How does an antibody grip a site built mostly of loops, where charged and oily side chains share one surface? On human Sushi domain-containing protein 2 (SUSD2), the loops of this site carry arginines, acidic residues and small polar groups, while a helix contributes proline, glutamine and phenylalanine. Covering such a surface means making up for the water its polar groups lose.

Target sequence: RLASAFGDPHFVTFDGTNFTFNGRGEYVLLEAALTDLRVQARAQPGTMSNGTETRGTGLTAVAVQEGNSDVVEVRLANRTGGLEVLLNQEVLSFTEQSWMDLKGMFLSVAAGDRVSIMLASGAGLEVSVQGPFLSVSVLLPEKFLTHTHGLLGTLNNDPTDDFTLHSGRVLPPGTSPQELFLFGANWTVHNASSL

Starting antibody Fv: VH: QVTLVESGGGVVQPGRSLRLSCAFSGFSLSTSGVGVGWIRQAPGKGLEWVAHIYWDDDKRYNPALKSRFTISRDNSKNTLYLQMNSLRAEDTAVYFCARDRGYYDSGWAFDIWGQGTTVTVSS VL: DIQMTQSPSFLSASVGDRVSITCKASQGISSYVAWYQQKPGKAPKLLIYAASTLQSGVPDRFSGSGSGTDFTLTISSLQPEDFATYYCQQLNSYPLTFGQGTKLEIK

Predicted structure:
Amino acid sequence: RLASAFGDPHFVTFDGTNFTFNGRGEYVLLEAALTDLRVQARAQPGTMSNGTETRGTGLTAVAVQEGNSDVVEVRLANRTGGLEVLLNQEVLSFTEQSWMDLKGMFLSVAAGDRVSIMLASGAGLEVSVQGPFLSVSVLLPEKFLTHTHGLLGTLNNDPTDDFTLHSGRVLPPGTSPQELFLFGANWTVHNASSL
Amino acid sequence: QVTLVESGGGVVQPGRSLRLSCAFSGFSLSTSGVGVGWIRQAPGKGLEWVAHIYWDDDKRYNPALKSRFTISRDNSKNTLYLQMNSLRAEDTAVYFCARDRGYYDSGWAFDIWGQGTTVTVSS
Amino acid sequence: DIQMTQSPSFLSASVGDRVSITCKASQGISSYVAWYQQKPGKAPKLLIYAASTLQSGVPDRFSGSGSGTDFTLTISSLQPEDFATYYCQQLNSYPLTFGQGTKLEIK
């Protein structure tokens, strides 16, 4: 099942719910206890190619860890205009080869502007550049059914509980844009939980 | 039911200061996602964005004016202010106060406007 | 800064005509465009936001289209009360910028 986050930033949950949340800070996209999978993203205003600051926010970095795996961060690169990949907070180089086999995951890089990550569980991430921001796609195998939380929703074939707060409280169907901001802000990553 | 009313305009000499006020009703700037701002229009000219402020006190300015103009608010009075210092002849304009409909859903626009207050800078 | 260039600067048309006003951004701005109508001595009035969404209370003869850099405001059947100056505005990035305006005269 596929979920995505892109643009300013627009989210499509695993069960197909769409929403926009112009957050500023770090957020939980996905947590799945089944494999101890954690995906976090940073949202902030972007800088356009002409140096102007965007009014809305978008994703500028994403980080992933599954169980004991290495921690991988993909972020917008300051100097090259493409993507930068960090392994346990150290920048990786793909000048000699376009892939790496890491602890618990496999990375591949295309053209410096697309990164694919395959995790041991079969979960996958694809990260690409979209204007001043990242586009992120997350693909989960069927075994994750009923096991997800965060901004990308609960994967249970029921979109009515995709807006589940960190406490477990569910915002009802027909949630207003103002209440969606509450949902988005509720999944803020605090320093102790940051990858 | 939403209204914005500007005041504080007038005739001033170059180099002087002026403070504009915008009293608004029918909404609160404490409401998440809401902003208010200033747009000006010189006589016979187009519209120019001056500055705005959001519910979380995020302030943005036209870079050409940032050194001389300061936006602020008093939520207890539902009032927005524009402090204009070192005024020049080119600052002569009608100054409009307007509500920015919302940060949270990316459907931004200035959806409700006041009638404007006129500032004339001349010797 | 993102420049918004409106065309035409002046437009003369008859009641009942279909008219279009275009606005071109100097860079991609997605769909973050608003259109305003301003009558002499009055404040602007919002017509369209998010490039194509009609503001509440605005007649459906007004429509907006476009994305990226090219945007169009269309009035499908011009009415006498549509005599005004029209402005586009980009709301994608700071500073927020307006087009120079299009003055619509009705003959």

Every structure here, and every verdict on whether binding rises, falls or holds, is computed rather than measured. HC and LC mark the binder's heavy and light chains, each numbered sequentially rather than by an antibody scheme. Each round mutates the working design, the best so far, and is compared with it.

Problem 1. The starting design has no reliable pose, so the contacts of HC W55 in CDR-H2 are unknown. If we introduce HC W55Y, does predicted binding go down?

Solution. No, it goes up. A pose emerges with the tyrosine against target F181, where the smaller aromatic ring may fit more easily. The mutation is kept.

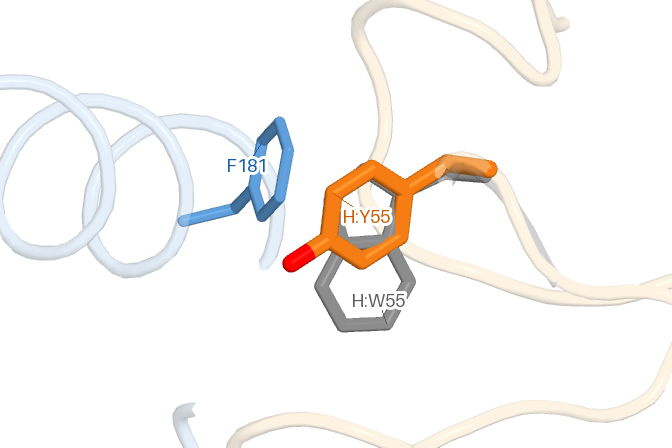
HC W55Y beside target F181, with the old binder overlaid on the new pose, the old side chain gray, the new one orange and the target blue. Only one of the repeated predictions is pictured each time, with dashes for its possible hydrogen bonds; the text follows the consensus of the predictions, so the two can differ.

Problem 2. HC T31 in CDR-H1 grazes target F181. In CDR-H3, HC D100 forms a salt bridge with target R55, and HC W108 rests against target R55 and G56. Do HC T31M, D100W and W108Y together bring a gain in predicted affinity?

Solution. No, they reduce it sharply, and no credible pose remains. Replacing the arginine's acidic partner with a bulky indole is a plausible cause, though no mutation is isolated. All three are dropped.

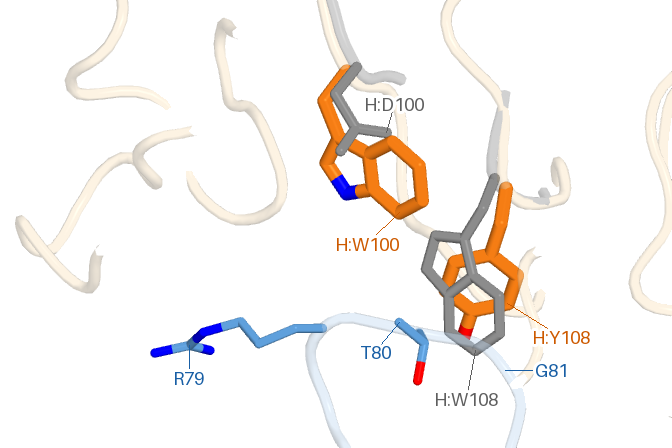
HC W108Y and D100W with target R79, T80 and G81, the old binder overlaid on the new pose.

Problem 3. HC Y54 in CDR-H2 hydrogen-bonds to target R55, LC N92 in CDR-L3 pairs with that arginine backbone to backbone, and HC G102 in CDR-H3 has no lasting contact. What do HC Y54W, HC G102Y and LC N92H do to predicted affinity?

Solution. They reduce it greatly and are discarded. Three larger side chains may crowd the interface, but there is no dependable pose to show it.

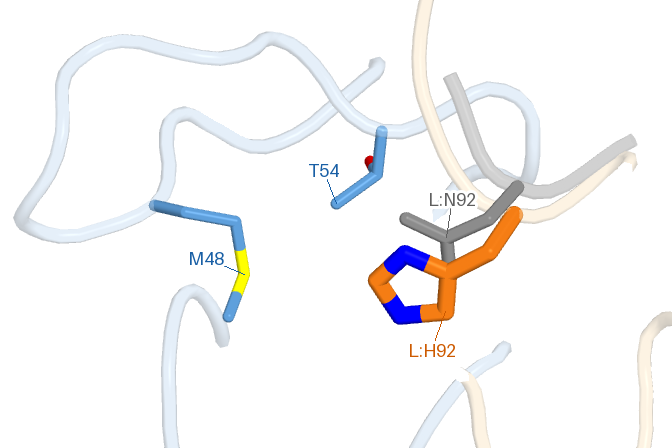
LC N92H with target M48 and T54.

Problem 4. HC G35 in CDR-H1 makes no consistent contact with the target. Which direction does predicted affinity move with HC G35D?

Solution. Upward. The aspartate forms a salt bridge with target R55, which loses its hydrogen bond to HC Y54. HC R60 reaches target E53, and HC Y104 shifts from target F21 and N22 toward Q178. An arginine can engage several carboxylates, so the added charge pairing probably drives the gain. HC G35D joins the working design.

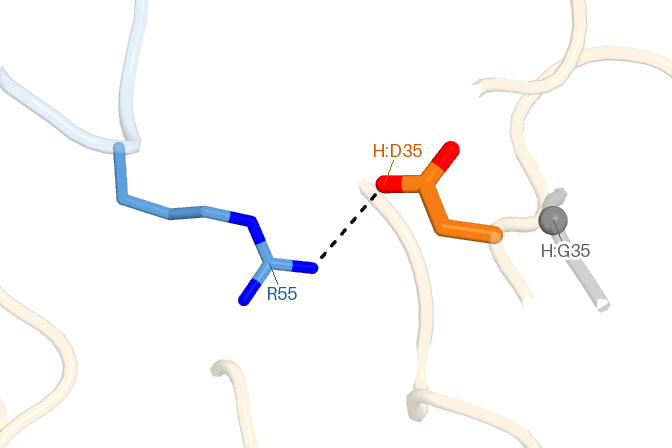
HC G35D with target R55.

Problem 5. HC Y54 now lies against target R24, while HC G102 still lacks a partner. If we introduce HC Y54W and G102Y, does predicted binding drop?

Solution. No, it holds about steady. The tryptophan stays on target R24, and the new tyrosine meets target P177 and hydrogen-bonds to Q178. However, HC D56 loses its salt bridge to target R24, so gains and losses may cancel. The working design stays as it is.

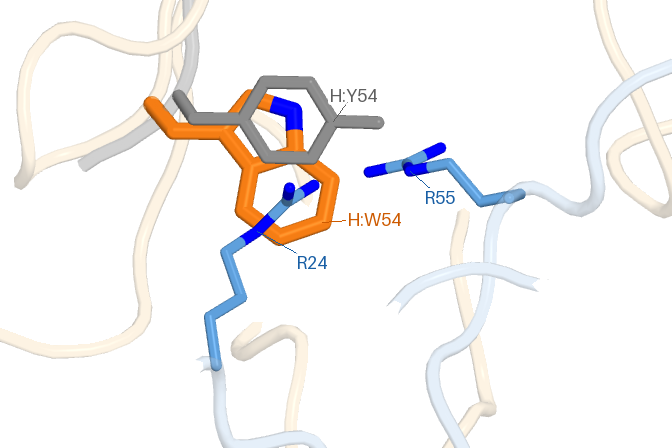
HC Y54W with target R24 and R55.

Problem 6. Take the uncontacted HC G102 alone. Is HC G102Y predicted to be a gain-of-affinity mutation?

Solution. No, modelled affinity is essentially unchanged. The new ring settles on target P177, while HC Y104 leaves target P177 and Q178 for F21. One tyrosine seems simply to displace another, and the glycine is retained.

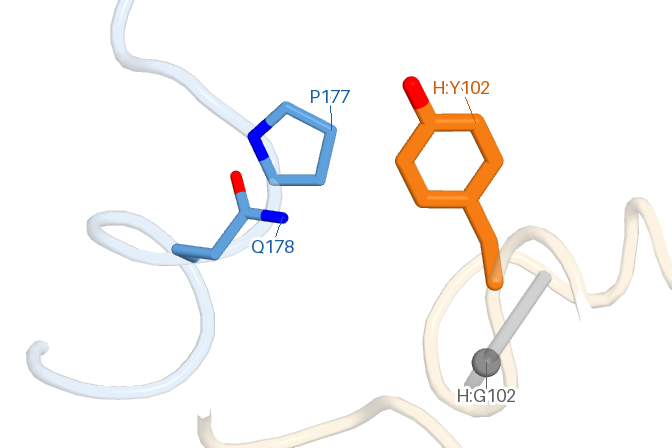
HC G102Y with target P177 and Q178.

Problem 7. HC Y54 contacts target R24, and HC Y104 in CDR-H3 covers target P177, Q178 and F181. What do HC Y54W and Y104D do to predicted affinity?

Solution. They lower it. Of those helix contacts, the aspartate keeps only target P177, and the tryptophan merely brushes target N22 and R55. A carboxylate probably suits this largely nonpolar patch less than a ring does, although the two effects are not separated. Neither mutation is kept.

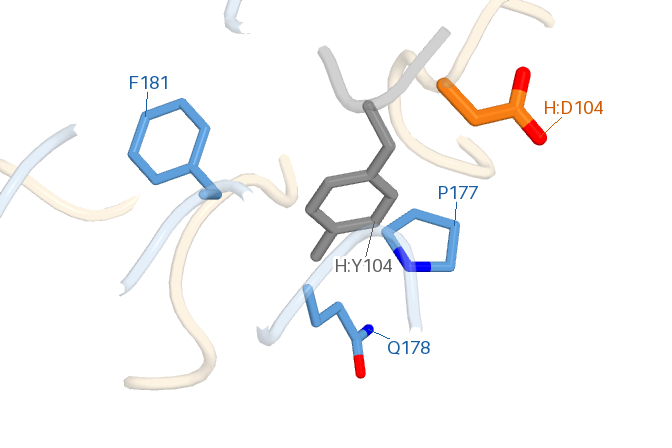
HC Y104D with target P177, Q178 and F181.

Problem 8. HC Y54 leans on target R24, LC N92 bonds to the backbone of target R55, and LC S93 skims target M48 and T52 through R55. Which way does predicted affinity move with HC Y54D, LC N92V and LC S93Y?

Solution. Steeply downward, leaving no trustworthy pose. Losing an aromatic ring or disturbing CDR-L3 could be responsible, but the contacts cannot tell us which. The set is rejected.

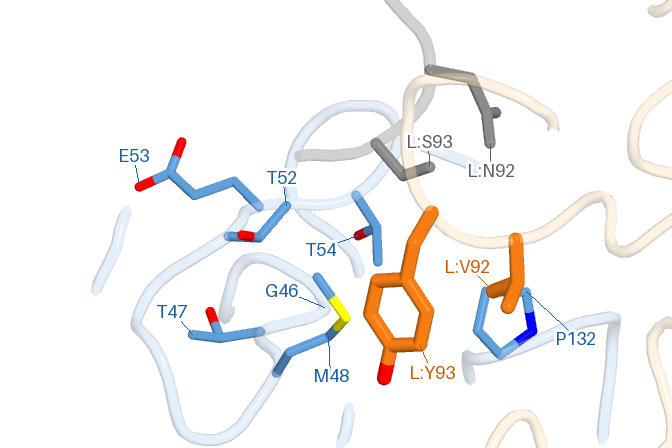
LC S93Y and N92V with target residues including M48, T52, E53 and T54.

Problem 9. HC Y54 sits against target R24, and HC D105 in CDR-H3 has no regular partner. With HC Y54W and D105S, does predicted binding go down?

Solution. No, it rises slightly. The tryptophan spans target R24, P45 and T57, and the serine lightly touches target T20 and N22. Broader packing or the removal of an unpaired charge could help, so neither earns sole credit. Both enter the working design.

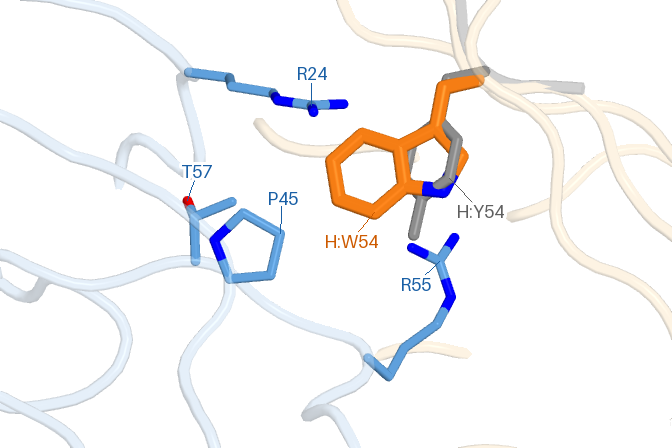
HC Y54W with target R24, P45, R55 and T57.

Problem 10. HC S32 in CDR-H1 rests on target F181. Does HC S32L improve predicted affinity?

Solution. No, it stays about the same. Leucine touches the same phenylalanine without finding a new partner, so the extra hydrocarbon apparently adds little. The serine remains.

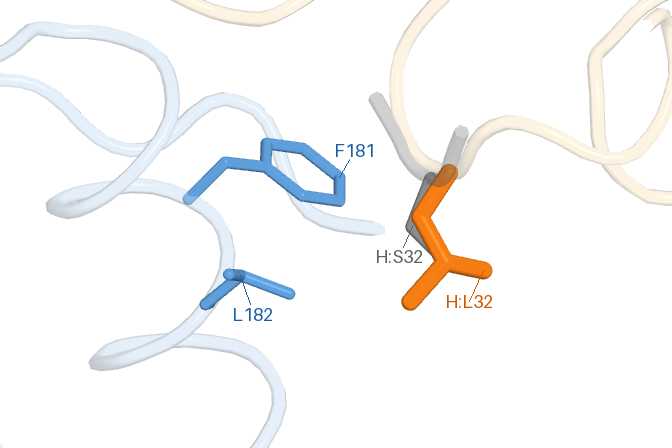
HC S32L with target F181 and L182.

Problem 11. Neither HC G102 nor LC A50, in CDR-L2, consistently touches the target. What do HC G102Y and LC A50D do to predicted affinity?

Solution. They reduce it. The tyrosine contacts target F181 and bonds to the backbone of target N22, but HC W54 loses target P45 and T57, and the aspartate finds no partner. Disturbed packing or the unpaired charge may be the cost. Both mutations are set aside.

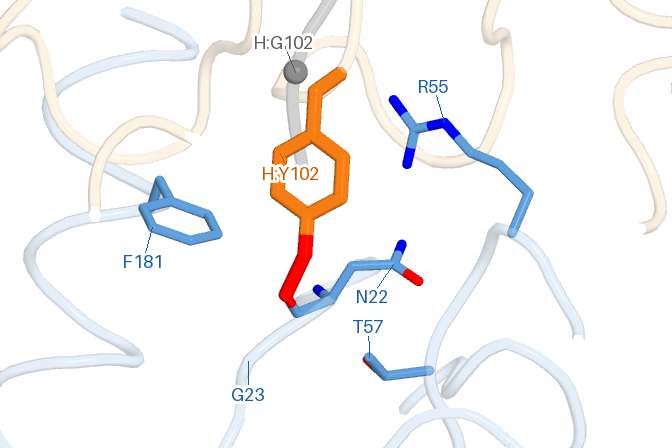
HC G102Y with target N22, G23, R55, T57 and F181.

Problem 12. LC Q27 in CDR-L1 hydrogen-bonds to target N50. Where does predicted affinity move with LC Q27V?

Solution. Almost nowhere. Valine trades the hydrogen bond for packing against target N50, and some HC contacts shuffle. That bond is perhaps worth little because water can replace it. The glutamine stays.

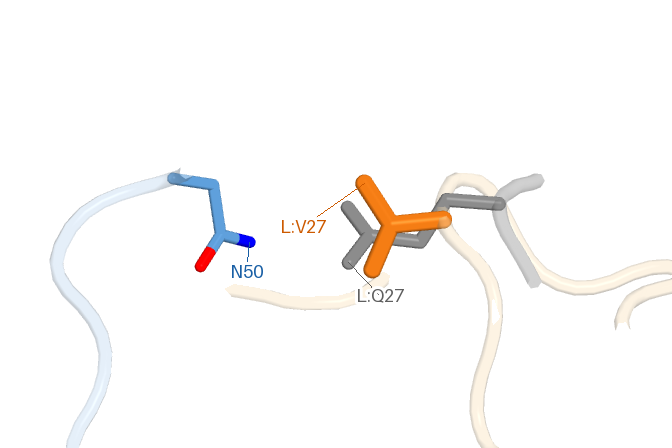
LC Q27V with target N50.

Problem 13. HC S32 touches target F181, HC G102 has no stable contact, and LC N92 holds the backbone of target R55. If we combine HC S32L, HC G102Y and LC N92H, does predicted binding fall?

Solution. Yes, it drops. The leucine keeps target F181, the tyrosine lies along the helix and bonds to its backbone, and the histidine adds target M48 while retaining R55. Meanwhile HC W54 loses target P45 and T57, and HC D58 loses its packing against target R24. The added bulk may compromise the overall fit, and the combination is dropped.

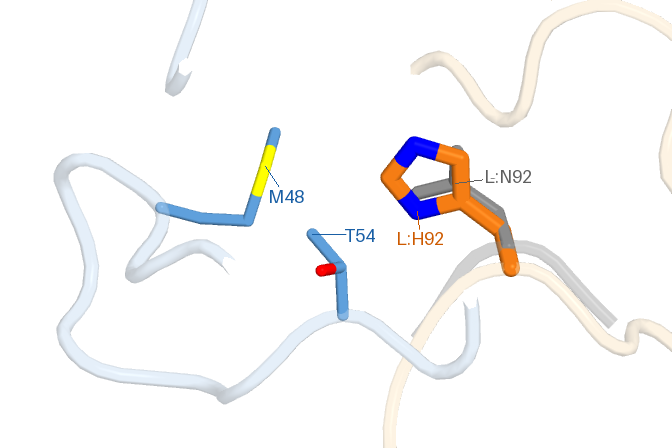
LC N92H with target M48 and T54.

Problem 14. LC N92 still shares its backbone hydrogen bond with target R55. Is LC N92H alone predicted to gain affinity?

Solution. No, computed affinity is about unchanged, and asparagine is retained. The bond survives, as suits a main-chain interaction. Each mutation from round 13 is thus roughly neutral alone (HC G102Y on an earlier working design), suggesting that their effects do not simply add.

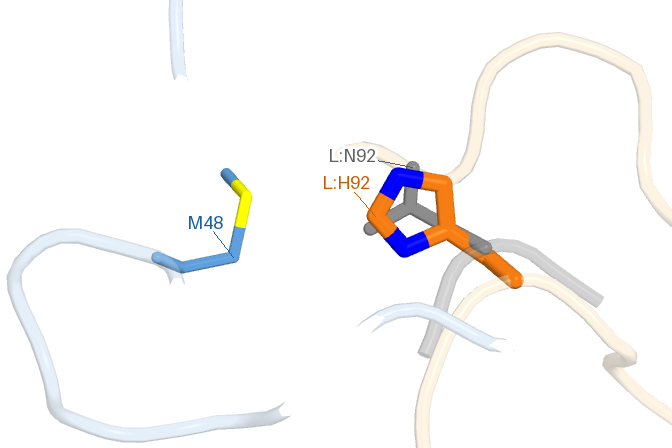
LC N92H with target M48.

The best design overall comes from round 9 and carries HC G35D, Y54W, W55Y and D105S. It is predicted to bind far better than the start, with moderate confidence in the modelled interface.

Final sequence: VH: QVTLVESGGGVVQPGRSLRLSCAFSGFSLSTSGVDVGWIRQAPGKGLEWVAHIWYDDDKRYNPALKSRFTISRDNSKNTLYLQMNSLRAEDTAVYFCARDRGYYSSGWAFDIWGQGTTVTVSS VL: DIQMTQSPSFLSASVGDRVSITCKASQGISSYVAWYQQKPGKAPKLLIYAASTLQSGVPDRFSGSGSGTDFTLTISSLQPEDFATYYCQQLNSYPLTFGQGTKLEIK

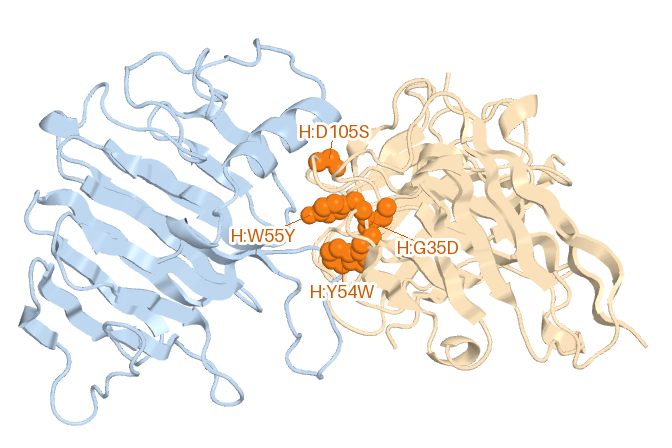
The final complex, with the target pale blue, the binder pale orange and the side chains that differ from the start as orange spheres.

What, then, does this target want? The predictions favor acidic partners for its arginines, with aromatic rings alongside. Target R55 pairs with HC D35 and D100 and is flanked by HC H52, HC W108, LC Y94 and LC L96. Target R24 pairs with HC D56 and D58 and lies against HC W54. HC R60 answers the charge of target E53, while LC N92 and Y94 hold that loop through backbone hydrogen bonds.

At the helix, the models favor tyrosines: HC Y55 and Y103 on target F181, and HC Y104 on target P177 and Q178. Extra bulk at HC 32, HC 102 or LC 92 brings no predicted gain singly and a loss when combined. The predictions also argue against tryptophan at HC 55 and, on the weaker evidence of grouped mutations, against removing the acid at HC 100 or replacing the rings at HC 54 and HC 104 with aspartate.